The target is a 2OG-Fe(II) oxygenase superfamily protein from Bacteroidota.

Target sequence: MDLGLSCEAAYYPDFISKEESTAIFKHLIQNFDLTNRSVKLANGVSHPVNFGKVMFMDQNLFDENKLPSHIWGNIAVWSKEMQAVKEKIELFTGHQFQVCVCIYYPDGNSGVDFHSDFVAFGNTSYIPSLSLGEAREFVLRNKMDGQKTSIELGDGSLVIMGYNCQELYEHALPENPKYKNARINLTFRKFGA

Starting binder sequence: MTGKEMIKEFDENSKFYESLYDELDKRYKNTDDEELREILEEQMEEVLERAAKLYVDFTKFFH

A model of the two together, with the target as the first chain:
């Protein structure tokens, strides 16, 4: 469903089934360090933060240390389950992705203020995001006039921020204590050009 | 600011906070003065909070 913005943006509720979403959520929690929400200094001392994070990537990127962990945090090669999710999104969109930024929000006291995604390691022209767990408010703000568009990103839904979205809009996941349960966001990114 | 510049700035500032923490920890371990130990503990916690904020601010561009 087109979101009717000044950029390419679309929302697909029920992109995966609840059963698939639950299975992926459990897989991620059980096999990756998402609930240890901390930043760790080189000396091993850590400090809490309000979200968990893992970077999934292609084997060659991992082997060549293209996204070093001292910059990007926890890194991993695609698991079987994450590879299947990536392939489903690639088939649906016709795009190829080499990286997934996995963010764990424990409840509504965790979120992110308005921003646009940076190129850093790859272009930002086409960014699909898969939501797992509790539905959360997601807000897109037009950089020119400040007009806001709000959508609830449901369990198993896909939001696509396509061409011109990062140039013309900022996005946020506002904190709100009404949200009591966890959400995982899977943002698929291109590496390179 | 480019993504490359942001990564460099994060890396440099992160290393600065790690170095500062290590110096405070060294002083902490080398004193028996309980009053000084309390001050150093507070300073070490503040450095960790700043390092955590740096990480949070950097990471938001990939949420």
């Amino acid at each position: 469903m087109d979101l009717g913005l000044s950029c390419e943006a679309a929302y697909y509720p029920d992109f995966i089934s609840k059963e698939e979403s639950t299975a992926i959520f459990k897989h991620l929690i059980q096999n990756f360090d998402l609930t240890n929400r901390s930043v760790k200094l080189a000396n091993g001392v850590s400090h809490p933060v309000n979200f968990g994070k893992v970077m999934f990537m292609d084997q060659n990127l991992f082997d060549e240390n293209k996204l070093p962990s001292h910059i990007w945090g926890n890194i991993a090669v695609w698991s079987k389950e994450m590879q299947a999710v990536k392939e489903k999104i690639e088939l649906f969109t016709g795009h190829q992705f080499q990286v997934c930024v996995c963010i764990y929000y424990p409840d509504g006291n965790s979120g992110v203020d308005f921003h646009s995604d940076f190129v850093a390691f790859g272009n930002t022209s086409y960014i699909p995001s898969l939501s797992l767990g509790e539905a959360r408010e997601f807000v897109l703000r037009n950089k020119m006039d400040g007009q806001k568009t709000s959508i609830e990103l449901g369990d198993g839904s896909l939001v696509i921020m396509g061409y011109n979205c990062q140039e013309l809009y900022e996005h946020a996941l506002p904190e709100n204590p009404k949200y009591k349960n966890a959400r995982i966001n899977l943002t698929f990114r291109k590496f390179g050009a | 600011m480019t993504g490359k510049e942001m990564i460099k700035e994060f890396d440099e500032n992160s290393k600065f906070y790690e170095s500062l923490y290590d110096e405070l920890d060294k002083r902490y371990k080398n004193t028996d003065d309980e009053e000084l130990r309390e001050i150093l503990e507070e300073q070490m916690e503040e450095v960790l909070e700043r390092a955590a904020k740096l990480y949070v601010d950097f990471t938001k561009f990939f949420h």

Every structure and binding outcome described here is a computed prediction, not a measurement.

## Design 1

Q: True or false: compared with the starting binder, our first incumbent, D11G/F62K changes predicted binding very little.

A: False; it deteriorates sharply. In the incumbent, D11 on helix 1 touches target I71, and F62 on helix 2 nestles against target W72, A120 and F121. The variant cannot be placed reliably, so its contacts are unknown. Lysine may be a poor fit for that nonpolar patch, and glycine may loosen the helix, but the effects cannot be separated.

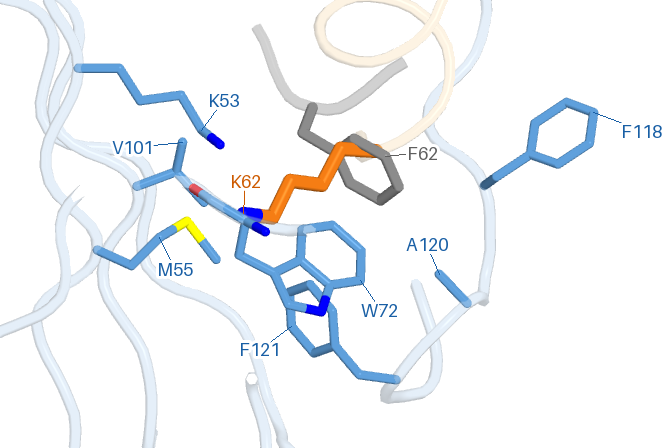
F62K is overlaid on the earlier pose, with the old side chain gray, the new one orange and target residues, including W72, A120 and F121, blue. Throughout, dashed lines are the polar contacts of just the one model drawn; the discussion ignores those that don't recur across predictions.

## Design 2

Q: Say we put F61L/F62Q into the binder. Gain, loss, or no real change in predicted binding?

A: No real change, so the incumbent stays. Binder L61 still touches target F118, though their backbone hydrogen bond disappears. Binder Q62 keeps target W72 and trades A120 and F121 for a hydrogen bond to K53. Neither binder ring seems essential here, perhaps because the new bond offsets lost packing.

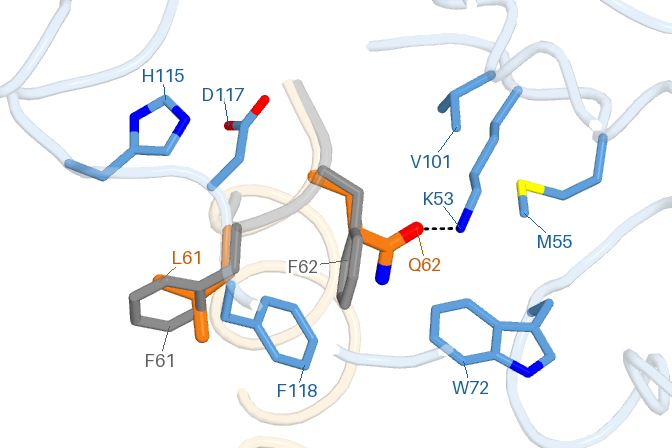
F61L/F62Q is shown with target K53, W72 and F118.

## Design 3

Q: How should D11N/Y21F rank against the incumbent in predicted binding?

A: Below it. Binder N11 exchanges packing against target I71 for a hydrogen bond to H70. Binder F21, lacking tyrosine's hydroxyl, keeps target V45 but loses L41. Reduced nonpolar contact at either site could explain the drop, and neither swap is kept.

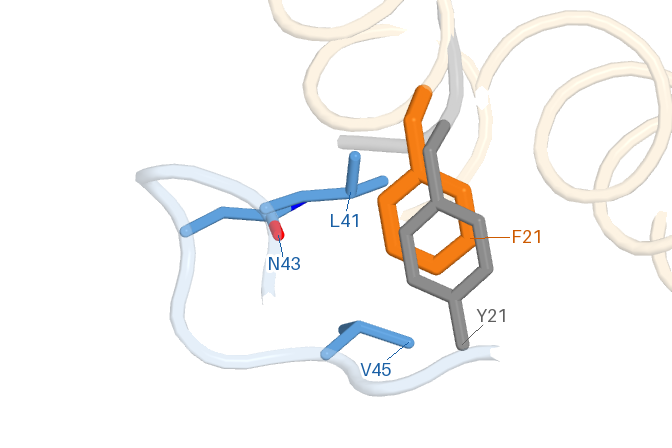
Y21F is shown with target L41, N43 and V45.

## Design 4

Q: Tag the predicted binding of F61N with one of: better, worse, tie.

A: Tie, and the incumbent stands. Binder F61 rests against target F118 and shares a backbone hydrogen bond with it, whereas N61 only grazes the target loop from H115 to F118. Binder K60 meanwhile gains contact with target V112. The ring at binder position 61 appears dispensable.

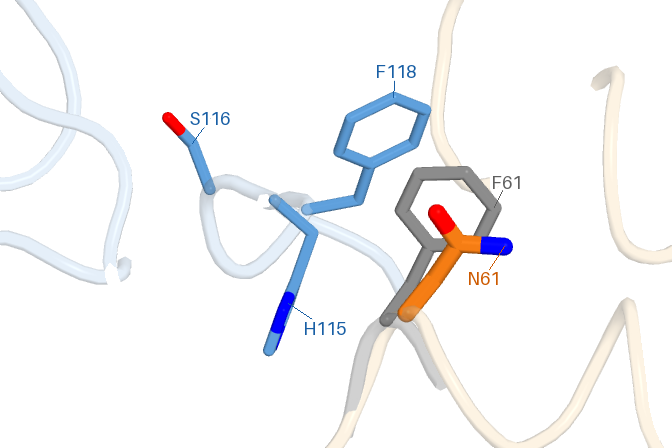
F61N is shown beside target H115, S116 and F118.

## Design 5

Q: Does L48A/A52S make the binder less effective in the predictions?

A: Yes, less effective, so it is dropped. On the incumbent's helix 2, L48 covers target L41, V45 and H47, and A52 also meets H47. The variant has no dependable placement. Shortening the leucine probably removes useful packing, and polar serine may suit its spot less well than alanine.

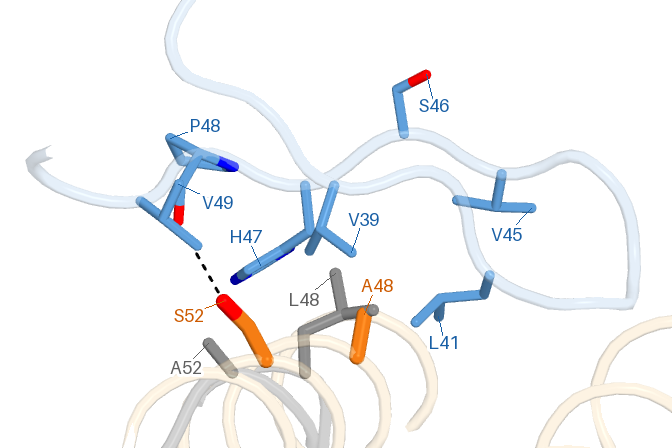
L48A/A52S is shown with target L41, V45 and H47.

## Design 6

Q: True or false: compared with the incumbent, H63Q changes predicted binding very little.

A: False; it improves, making this the new incumbent. At the binder's tail, glutamine keeps histidine's contacts with target I103 and V112 and its hydrogen bond to Y105, though it no longer lies against that ring. Binder K60 now settles against target V112, D113 and H115. A more flexible terminal side chain may let this whole end fit better.

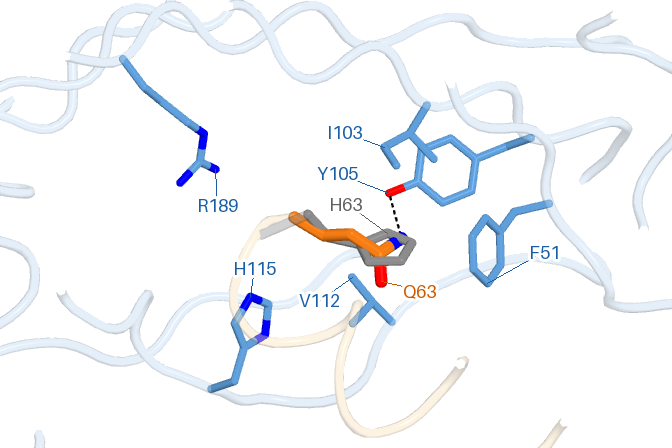
H63Q is shown with target I103, Y105 and V112.

## Design 7

Q: Say we add M6R/T59N. Gain, loss, or no real change in predicted binding?

A: Gain, and both swaps join the incumbent. Binder R6 touches target F118, as methionine does. Binder N59 keeps threonine's contacts with target F51 and K53, and its amide adds a hydrogen bond to K53. That bond is a plausible contributor, but the swaps arrive together and other contacts shift: binder F62 gains target F118, while backbone hydrogen bonds to target F118 and V119 vanish.

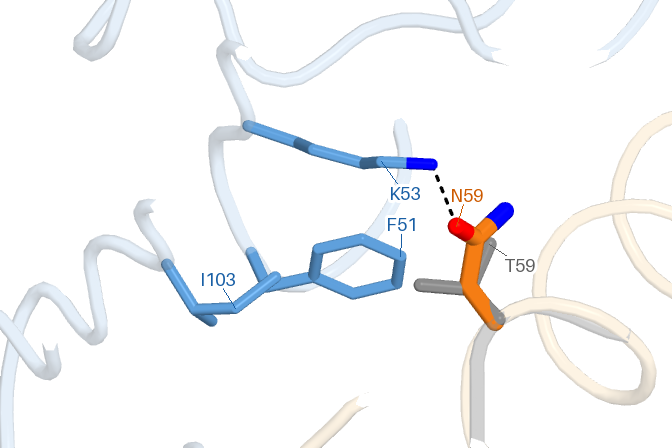
T59N is shown with target F51, K53 and I103.

## Design 8

Q: Where should R6P/F10M rank against the incumbent in modelled binding?

A: Below it, so neither swap is kept. On helix 1, P6 still meets target F118 and M10 still meets target I71, but binder I7 loses I71. Proline lacks a backbone amide hydrogen and may distort the helix, while methionine offers no broad, rigid ring. Either could be responsible.

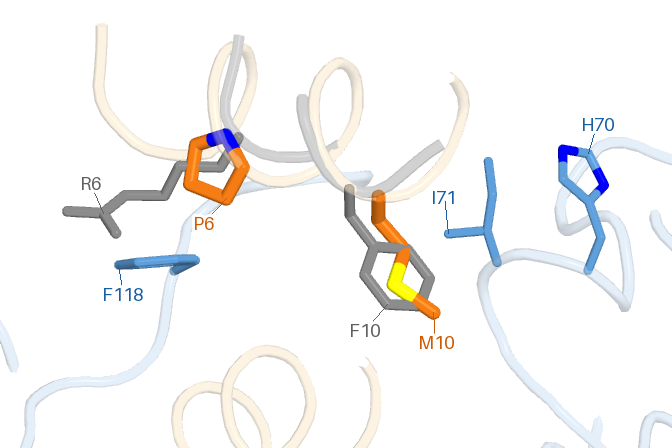
R6P/F10M is shown with target H70, I71 and F118.

## Design 9

Q: Better, worse or tie: which tag fits the predicted binding of Y21H/L48I?

A: Tie, leaving the incumbent in place. Binder H21 keeps target L41 and V45 and adds a hydrogen bond to N43. Binder I48 keeps leucine's partners and also reaches target S46. A ring and a branched nonpolar side chain still cover this patch, which may be all it needs; the extra contacts bring no evident benefit.

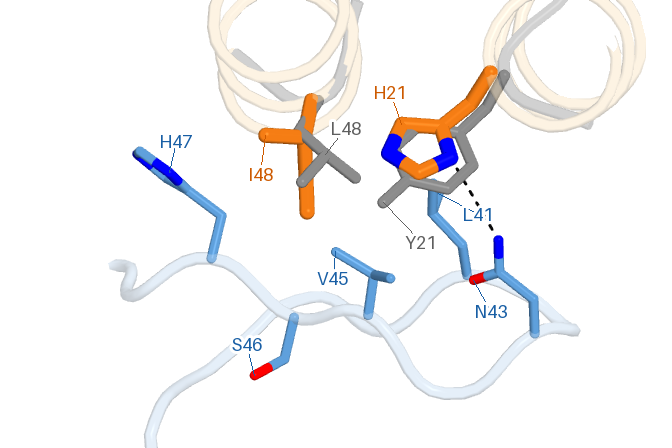
Y21H/L48I is shown with target L41, N43, V45, S46 and H47.

## Design 10

Q: Is D11V/K60M predicted to make the binder less effective?

A: Yes, much less effective, and it is discarded. Binder V11 still touches target I71 but cannot make the hydrogen bond that D11 has with H70 in the incumbent. Binder M60 keeps target V112 and H115, yet loses D113 and the hydrogen bond to the F114 backbone. Both swaps remove charged groups from sites with polar partners, which may explain the loss.

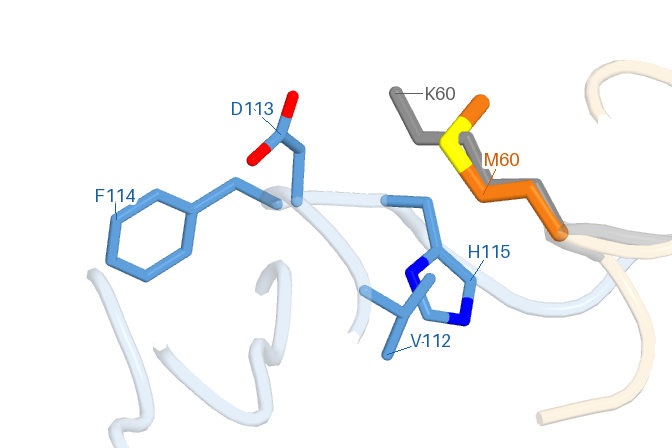
K60M is shown with target V112, D113, F114 and H115.

## Design 11

Q: True or false: F61Y/F62G leaves predicted binding close to the incumbent's.

A: False; it deteriorates greatly, and the incumbent remains. Binder F62 sits among target W72, V101, F118, A120, F121 and R189, whereas G62 makes no lasting contact. Binder Y61 keeps target H115 but loses F118. Emptying the pocket around position 62 is the likelier cause, though this pair alone cannot establish that.

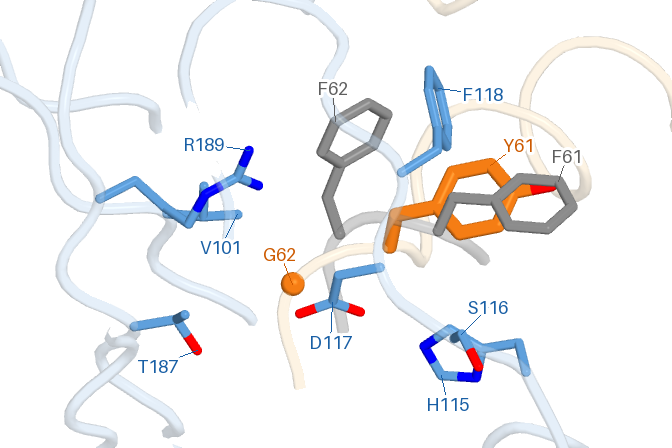
F61Y/F62G is shown with target V101, H115, F118 and R189.

## Design 12

Q: Say we engineer N59E into the binder. Gain, loss, or no real change in computed binding?

A: Loss, so N59 stays. Binder E59 still touches target F51 and K53, and a salt bridge to K53 replaces the hydrogen bond. Binder Q63 loses its packing against target Y105. The contacts do not fully explain the result; perhaps shielding a charge from water beside target F51 costs more than the salt bridge returns.

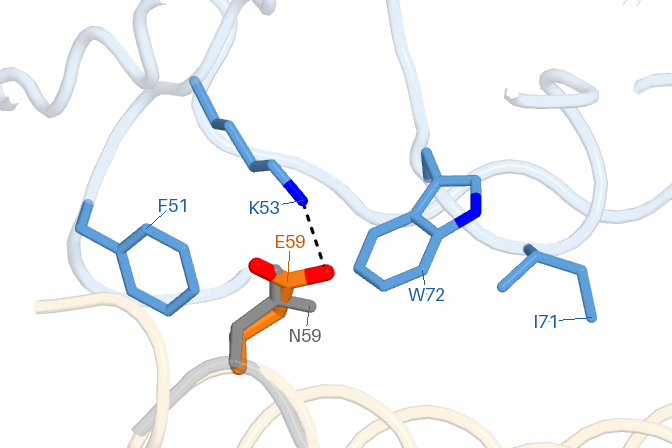
N59E is shown with target F51, K53, I71 and W72.

## Design 13

Q: How should F61Y alone rank against the incumbent in predicted binding?

A: Level with it, and the swap is not adopted. Tyrosine meets target H115 and F118 just as phenylalanine does, so the hydroxyl seems to matter little. This also clarifies design 11: since F61Y is tolerated by itself, F62G probably drives that large loss.

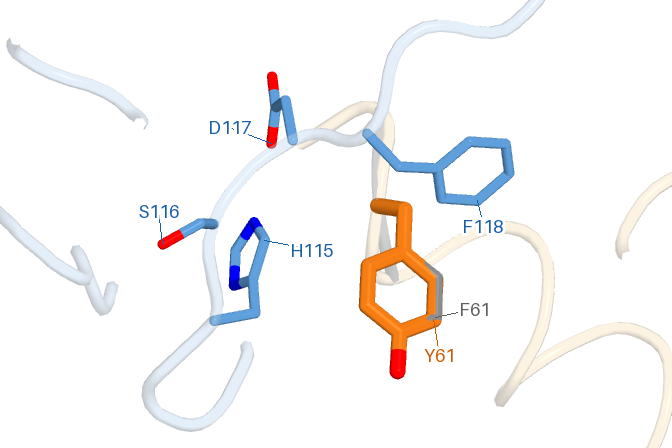
F61Y is shown with target H115, S116, D117 and F118.

## Design 14

Q: Tag Y55V/Q63V as better, worse or a tie in predicted binding.

A: Worse, by a wide margin, so it is set aside. Binder Y55 spans target V39, V49 and F51, while V55 reaches only V39. Binder V63 keeps target I103 and V112 but loses Y105, hydrogen bond included. Binder K60 also loses packing against target D113 and H115. Valine may be too short at either site, and its side chain cannot hydrogen bond.

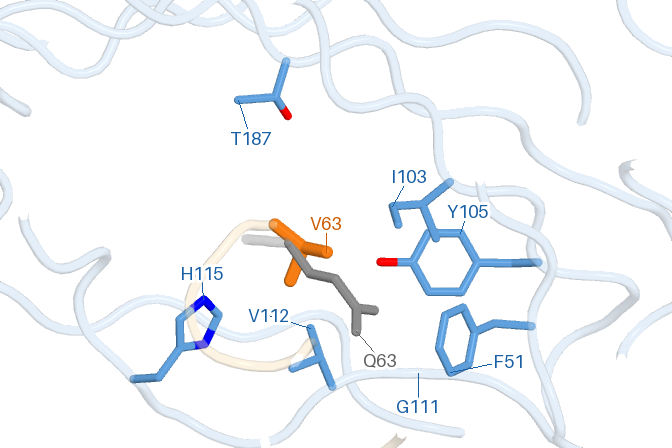
Q63V is shown with target I103, Y105, V112 and H115.

## Design 15

Q: Does I7W/K60H render the modelled binder less effective?

A: Yes, far less effective, and the incumbent holds. Binder W7 keeps target I71, W72 and A120 and adds F121. Binder H60 stays on the same target loop, but its side-chain hydrogen bond moves from the F114 backbone to that of D113. Farther away, binder E18, Y55 and Q63 each lose contact in places. Bulky tryptophan or shorter histidine might nudge the binder out of its best fit.

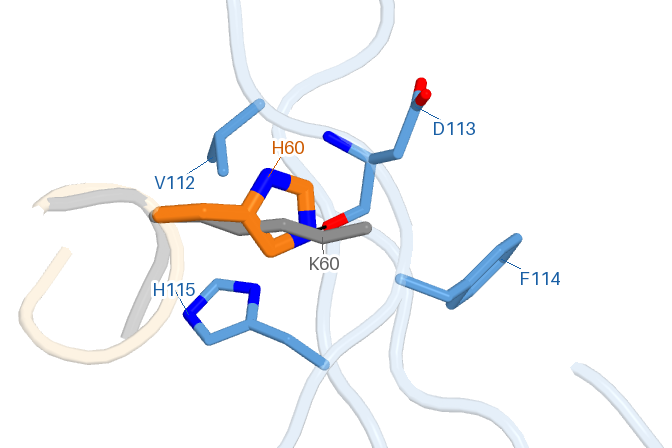
K60H is shown with target V112, D113, F114 and H115.

## Design 16

Q: True or false: compared with the incumbent, F10Y/A51V changes predicted binding very little.

A: False; it improves, and both swaps are carried forward. Binder Y10 keeps a ring against target I71. Binder A51 has no consistent partner, but the larger V51 reaches target V39, and binder V56 regains target F51, although binder E18 loses packing against target A42. Filling a nonpolar gap is a reasonable explanation, but neither swap is tested alone.

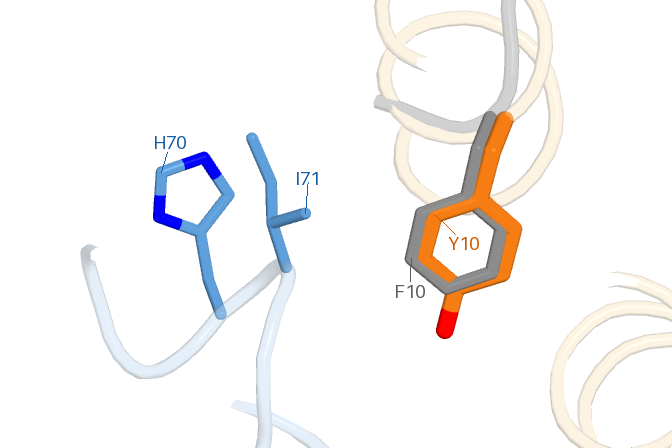
F10Y is shown with target H70 and I71.

## Design 17

Q: Say we introduce E18D. Gain, loss, or no real change in predicted binding?

A: No real change, so E18 stays. The shorter aspartate keeps the hydrogen bond to the backbone of target A42 and leans on A42 instead of L41, which binder V51 now touches. Either acidic side chain seems able to serve here.

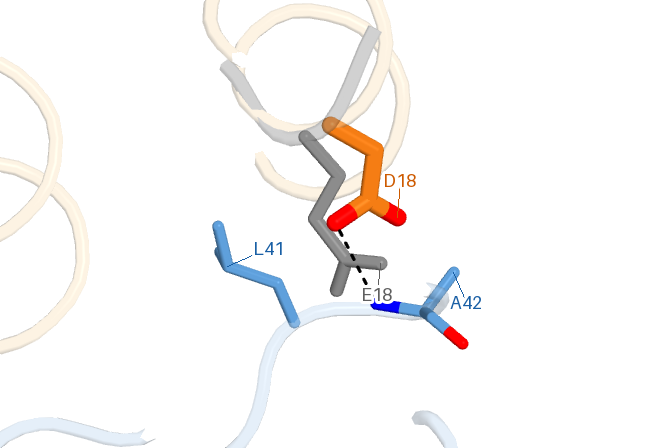
E18D is shown with target L41 and A42.

## What the predictions favor

The best binder overall is design 16, which carries M6R/F10Y/A51V/T59N/H63Q. It is predicted to bind far better than the start, and its interface is modelled with confidence.

Its sequence: MTGKERIKEYDENSKFYESLYDELDKRYKNTDDEELREILEEQMEEVLERVAKLYVDFNKFFQ

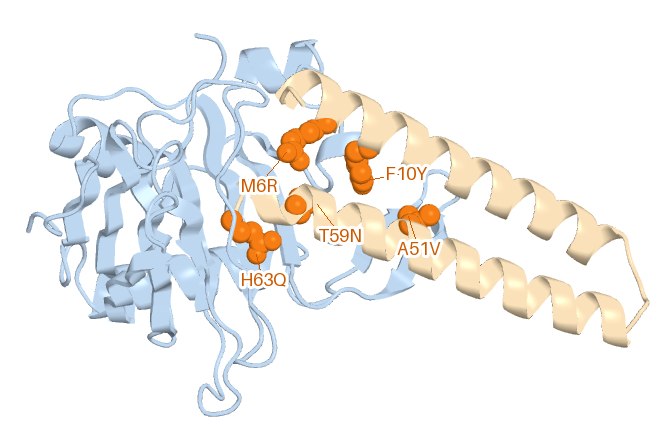
The final complex shows the target in pale blue and the binder in pale orange, with side chains that differ from the start as orange spheres.

The predictions favor a binder that covers the target's nonpolar patches. Binder Y21, L48, V51, Y55 and V56 lie across target V39, L41, V45, V49 and F51. Histidine at 21 with isoleucine at 48 is tolerated, while paired swaps that shrink 48 or 55 fare worse. Binder I7, Y10 and F58 cover the patch at target I71 and W72. Position 62 appears to need a side chain that reaches target W72: phenylalanine serves, as does glutamine alongside F61L.

Around that packing, the predictions favor particular polar partners: neutral amides at binder 59 and 63 for target K53 and Y105, lysine at 60 for the target loop from V112 to H115, and aspartate at 11 beside target H70. The evidence for 11 and 60 comes only from paired swaps. Binder position 61 is permissive, and 18 accepts either acid.

The predictions argue against glutamate at binder 59, despite its salt bridge, and glycine at 62. With less certainty about which swap is to blame, they also discourage lysine at 62, proline at 6, tryptophan at 7, and nonpolar replacements at 11, 60 and 63.